Engineer: This site asks a binder to satisfy an exposed strand edge, a hydrophobic patch and an acidic helix face all at once. The target is a DUF1508 domain-containing protein from Bradyrhizobium, and the binder is a nanobody.

Target sequence: MTSSPNDHFVVTYQQGERPDRWSWEIRRRSKPLGIKMTGDGYQSDSAARFAGKQALADFLAELSKEEKLPRK

Starting nanobody: QVQLQESGGGLVQAGESLRLSCAASGGTGSILIMGWFRQAPGKEREFVASIFIDGGRRYAMDFVKGRFTISRDNSKNTLYLQMNSLKPEDTAVYYCAAPLRYSALPRPRYYDYWGQGTQVTVSS

Co-folded model of the target and the binder:
Amino acid sequence: MTSSPNDHFVVTYQQGERPDRWSWEIRRRSKPLGIKMTGDGYQSDSAARFAGKQALADFLAELSKEEKLPRK
Amino acid sequence: QVQLQESGGGLVQAGESLRLSCAASGGTGSILIMGWFRQAPGKEREFVASIFIDGGRRYAMDFVKGRFTISRDNSKNTLYLQMNSLKPEDTAVYYCAAPLRYSALPRPRYYDYWGQGTQVTVSS
């Protein structure tokens, strides 16, 4: 039961009938996140992927800070 | 000094819809994220949804299952929460909130500005 360092990942998808409207979503491999984290309105797959990876990095960095906080 | 003021709450029957509004004023140019929280009687304040200033990036808890839609109108500095298919368990005081810093995890302690709340009551 070794946790993966890449447990979270970004998926991208084209939304609706608009060929220049791309989205990203953050998912977790081990279990559902309980929260939907998305971004919409990107003009390409690569733009959505770049933004999604940045959002994931920000999320993971904040989680790391939370794990180190004293118990309230 | 950001001030947040919620409106649009009320008493509705299960299955009905409400739209909450949150007007932001003061030094709003530094607000990059706005969100909604709720607090039911006897419970801790919980995250509902947030939206970033670019309008496309959104976080939402799974319990709303697409029933709630967060949006904002940057020209009016106003945040909205469209709540459809309301259930009695949605009964709560709903709060508008904004953090000072960019990185806002979906927890109340990371938000710095708070409105006074608007009551939503859903009868069965």

Analyst: All structures and binding outcomes here are computed predictions, not laboratory measurements. Numbering runs sequentially along each chain, without an antibody scheme, and residues are the binder's unless I assign them to the target.

Engineer: I'll do likewise. The first step is R58A/L105Q/R107G. R58 pairs its backbone with target T38 and forms a salt bridge with target D40. L105 rests on target F59, E62 and E66, and R107 bridges to that same E66. What happens?

Analyst: Binding is predicted to weaken greatly, with no reliable bound arrangement. Losing two salt bridges and a hydrophobic contact together is a plausible cause.

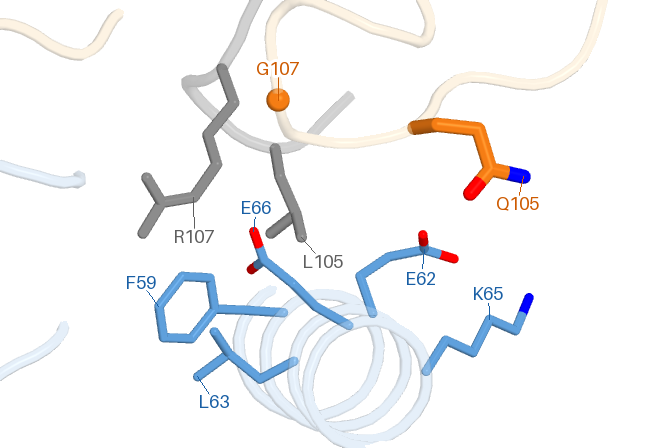
L105Q and R107G overlaid on the earlier pose near target F59, E62 and E66, with old side chains gray, new ones orange and target residues blue. These views use one predicted model apiece and draw its polar contacts as dashes; a bond that most other predictions lack is treated as absent in the text.

Engineer: What about R57F/R101E/Y102S? R57 lies against target W24 and A55, R101 bridges to target E62 near target K65, and Y102 grazes target D58.

Analyst: This is predicted to weaken binding sharply, leaving the new contacts uncertain. E101 may be repelled by the acidic helix, though its effect isn't isolated.

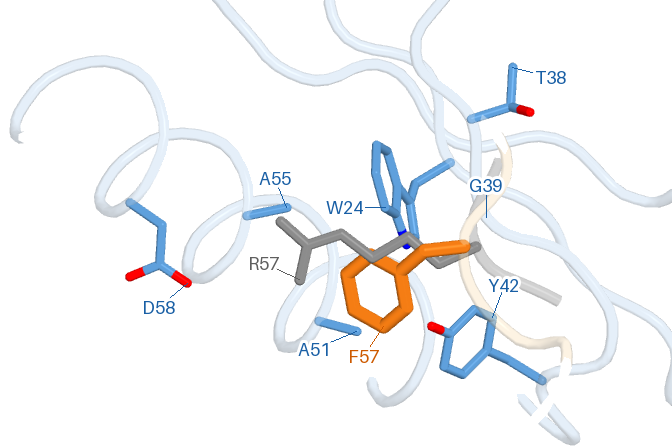
R57F overlaid on the earlier pose near target W24 and A55.

Engineer: In D54Y/S103A/Y110E, D54 has no stable contact, S103 hydrogen-bonds to target E62, and Y110 brushes target E66 and L69. How does that fare?

Analyst: It is predicted to weaken binding severely, and no dependable pose emerges. Alanine lacks serine's hydroxyl, and E110 could bring negative charge close to target E66.

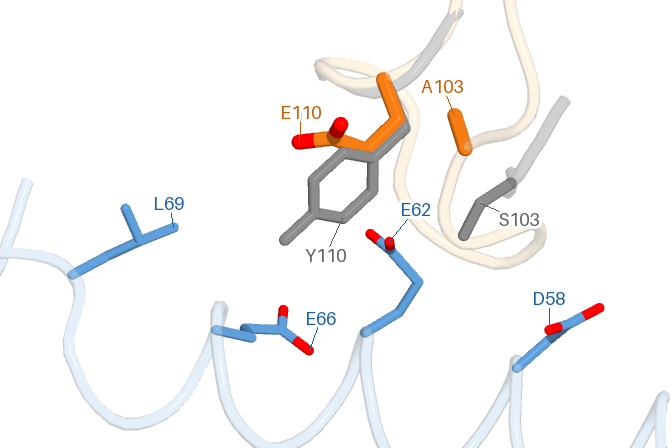
Y110E and S103A overlaid on the earlier pose near target E62, E66 and L69.

Engineer: And R57P/S103G/R107H, at residues that touch target W24 and A55, target E62, and target E66 respectively?

Analyst: Binding is predicted to weaken greatly, and the placement is unclear. Proline might distort the CDR2 stretch that pairs with the target strand, while glycine might loosen CDR3.

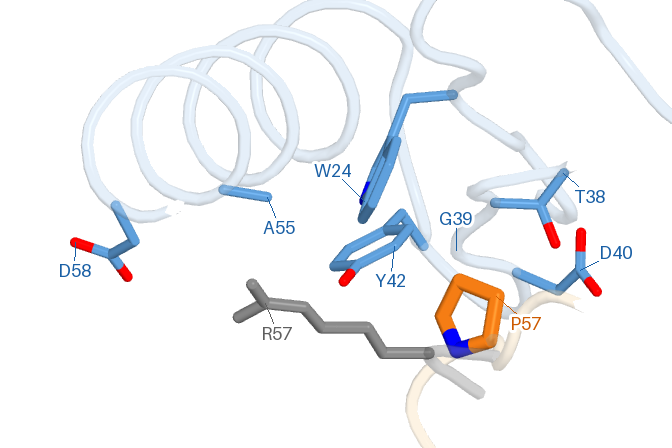
R57P overlaid on the earlier pose near target W24, T38 and A55.

Engineer: R57M/L105M/R107K changes the arginine on target W24, the leucine on target F59 and the arginine bridging to target E66. What follows?

Analyst: The step is predicted to weaken binding heavily. There is no trustworthy pose to explain why, but keeping hydrophobicity at 105 and charge at 107 appears insufficient in this combination.

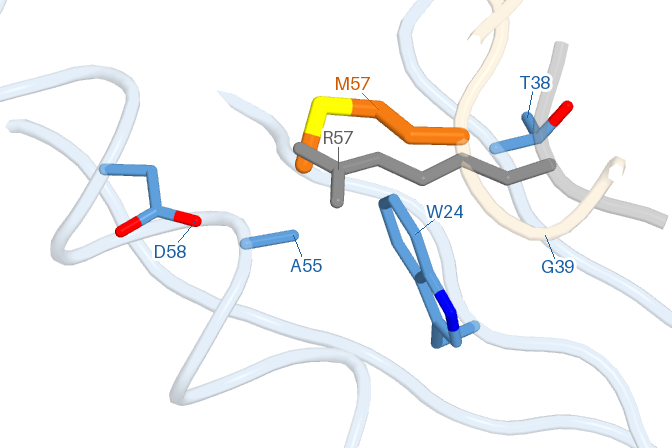
R57M beside target W24, A55 and D58.

Engineer: Take R58L/Y59E/R107K. R58 meets target T38 and D40, Y59 covers target I35 and M37, and R107 pairs with target E66.

Analyst: That is predicted to weaken binding, though less drastically. The geometry is unresolved, but a carboxylate would probably be costly against those two nonpolar target side chains.

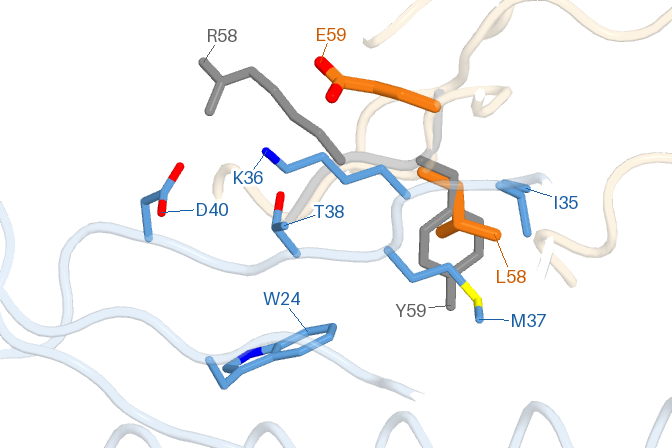
R58L and Y59E overlaid on the earlier pose near target I35, M37 and D40.

Engineer: What of D54P/R57Y/R107G? D54 has no regular partner, R57 sits on target W24 and A55, and R107 reaches target E66.

Analyst: Much weaker binding is predicted, without a settled pose. Tyrosine may fit poorly where the flexible arginine lies, or the proline and glycine may disturb their loops.

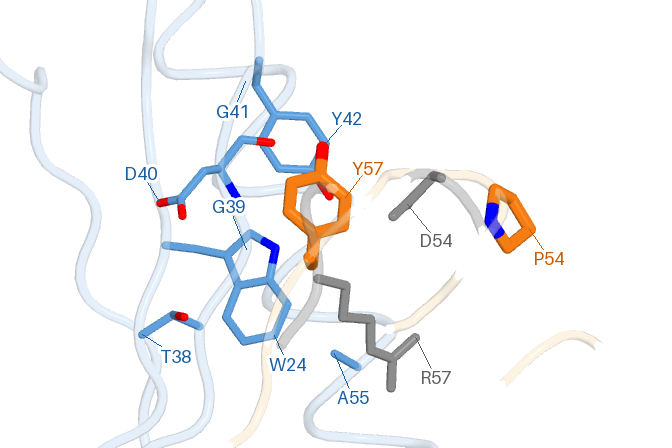
R57Y and D54P overlaid on the earlier pose near target W24, D40 and A55.

Engineer: Next is Y59F/R101K/L105Y. Y59 touches target I35 and M37, R101 bridges to target E62, and L105 contacts target F59, E62 and E66.

Analyst: Predicted binding is about unchanged, so the start remains the running best. The new phenylalanine keeps both contacts, K101 loses the bridge, and Y105 keeps leucine's partners while adding target L63. Either the bridge matters little or the extra packing offsets its loss.

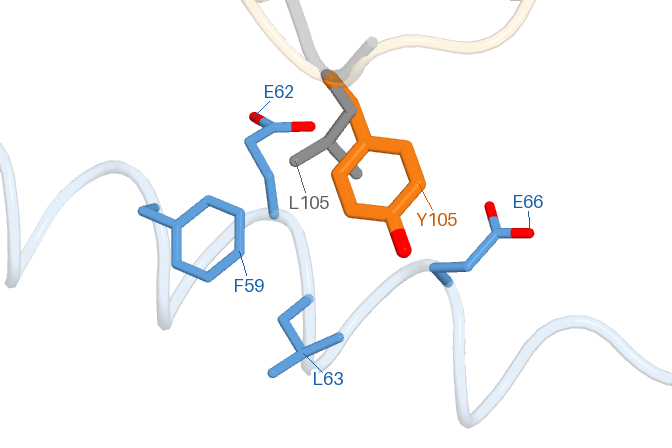
L105Y beside target F59, E62, L63 and E66.

Engineer: How about D54M/G56D/R109Y? D54 makes no lasting contact, G56 pairs backbones with target D40, and R109 skims target L69.

Analyst: Binding is predicted to stay about level, and the replacements aren't kept. M54 and Y109 behave like their predecessors. D56 retains the pairing and hydrogen-bonds to target Y42, while R58 gains a backbone hydrogen bond to target T38. Placing one acid near another, target D40, may cancel those gains.

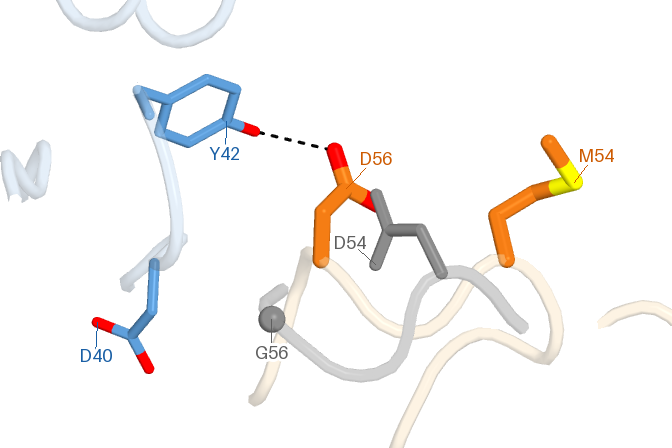
G56D and D54M with target D40 and Y42.

Engineer: Consider R57Y/L105W/R109I. R57 leans on target W24 and A55, L105 lies on the helix around target F59, and R109 just reaches target L69.

Analyst: Together they are predicted to weaken binding greatly, with no credible docking. Tryptophan may be too bulky, but R57Y also appears in an earlier large loss, which casts suspicion on it.

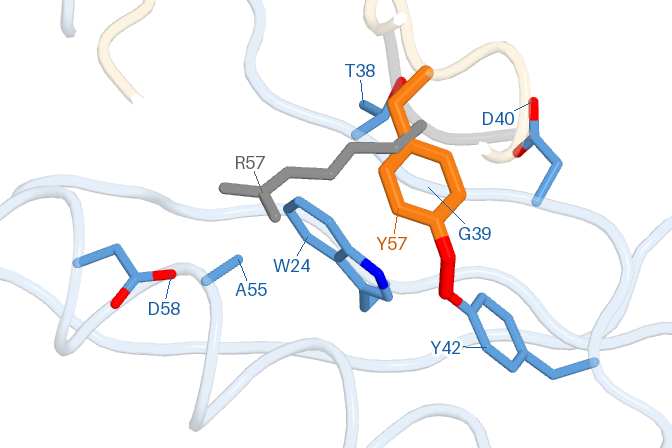
R57Y beside target W24, Y42 and A55.

Engineer: What does L32Y/M34L/R58K do? L32 and M34, in CDR1, have no persistent target contact, while R58 engages target T38 and D40.

Analyst: It is predicted to strengthen binding and becomes the running best. K58 keeps the backbone bond to target T38 but loses the salt bridge, so that bridge seems dispensable. Y32 and L34 still have no steady partners. The contacts don't explain the gain, and no single replacement can take credit.

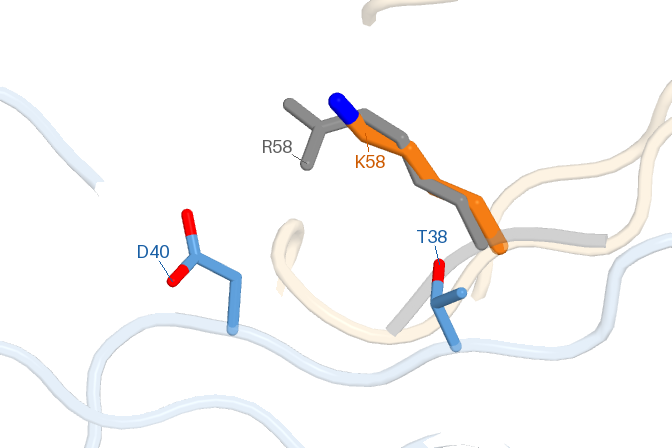
R58K beside target T38 and D40.

Engineer: From that design comes R57E/K58R/R107Y. Here R57 touches target W24, K58 pairs with target T38, and R107 bridges to target E66.

Analyst: Binding is predicted to weaken steeply, and the new contacts can't be assigned. Removing two positive charges and adding a negative one probably suits this acidic site poorly.

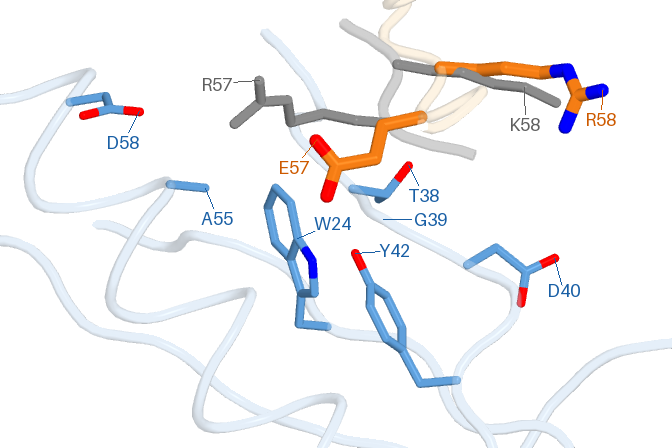
R57E and K58R overlaid on the earlier pose near target W24, T38 and D40.

Engineer: And Y59T/S103F/R107N? Y59 rests on target I35 and M37, S103 touches and hydrogen-bonds to target E62, and R107 holds target E66.

Analyst: Little change in binding is predicted, and the running best stands. T59 keeps both contacts, F103 spreads over target D58, F59 and E62, and N107 disengages. New packing may compensate for the lost polar bonds, so R107 seems replaceable in some settings.

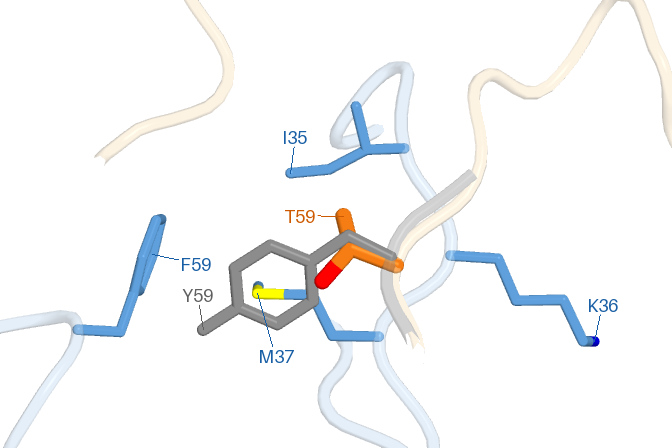
Y59T beside target I35 and M37.

Engineer: R57E/K58R/R107F revisits the residues touching target W24, T38 and E66. What is the result?

Analyst: It is predicted to weaken binding greatly, with no convincing pose. Tyrosine and phenylalanine at 107 fare alike, which suggests a shared cause such as the charge reversal at 57.

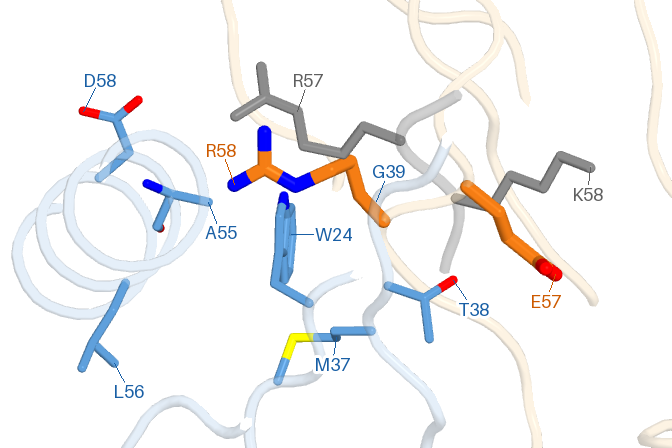
K58R and R57E overlaid on the earlier pose near target W24, T38 and D58.

Engineer: Then R57L/R107V/Y110I, where R57 lies on target W24, and both R107 and Y110 meet target E66?

Analyst: Far weaker binding is predicted, and the arrangement is again uncertain. These aliphatic side chains offer no charge or hydrogen bonds to the nearby acids, and leucine may not reproduce arginine's fit against tryptophan.

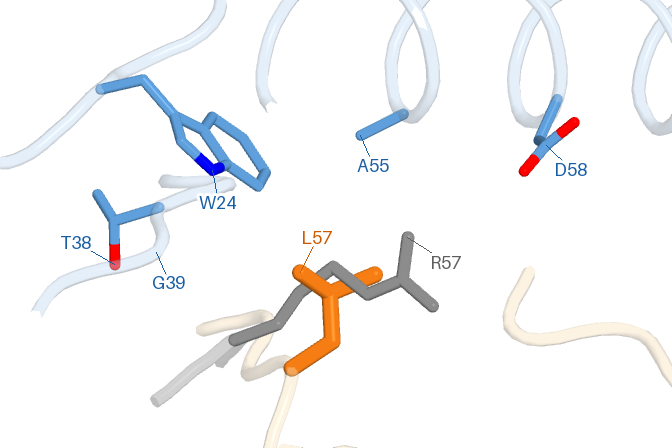
R57L beside target W24, A55 and D58.

Engineer: What about D54G/P99A/P108A? None of the three old residues has a consistent target contact.

Analyst: This step is predicted to strengthen binding and is carried forward. The new residues have no consistent contacts either, but Y102 gains a hydrogen bond to target D58, and A104 settles against target D58 and F59. Removing the prolines may let CDR3 fit the helix more closely, although D54G could also contribute.

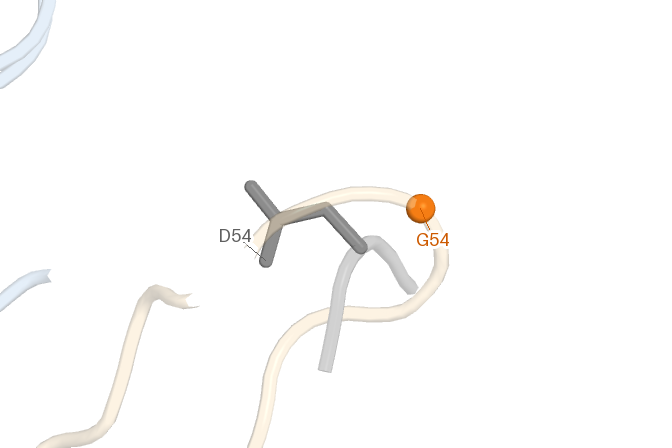
D54G, with no target residue near enough to be drawn.

Engineer: Which design is best overall?

Analyst: The one carrying L32Y/M34L/D54G/R58K/P99A/P108A. It is predicted to bind far more strongly than the start, with moderate confidence in the modelled interface.

Final nanobody: QVQLQESGGGLVQAGESLRLSCAASGGTGSIYILGWFRQAPGKEREFVASIFIGGGRKYAMDFVKGRFTISRDNSKNTLYLQMNSLKPEDTAVYYCAAALRYSALPRARYYDYWGQGTQVTVSS

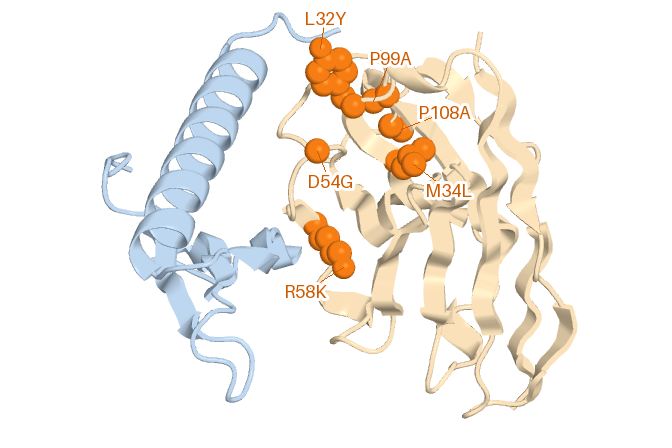
The final complex, with the target pale blue, the binder pale orange and side chains that differ from the start as orange spheres.

Engineer: So what does this target want from a binder?

Analyst: The predictions favor backbone pairing along the strand edge, with G56, K58, A60 and D62 meeting target D40, T38, K36 and G34 respectively. F47, Y59, M61 and P106 cover target I35. Position 59 also touches target M37 and appears to accept uncharged packing groups, whether tyrosine, phenylalanine or threonine.

They also favor arginine at 57, against target W24 and A55. Every step replacing it is predicted to weaken binding greatly, though none changes it alone.

On the helix, A104 and L105 supply nonpolar packing around target F59, and tyrosine seems tolerated at 105. The acids get donors and positive charges: Y102 for target D58, S103 for target E62, and R107, R109 and Y110 for target E66. Loop positions outside the interface deserve attention too, since both predicted gains include them.

The predictions argue against combinations that put glutamate at 57, 59, 101 or 110, or that strip several contacts without supplying new ones.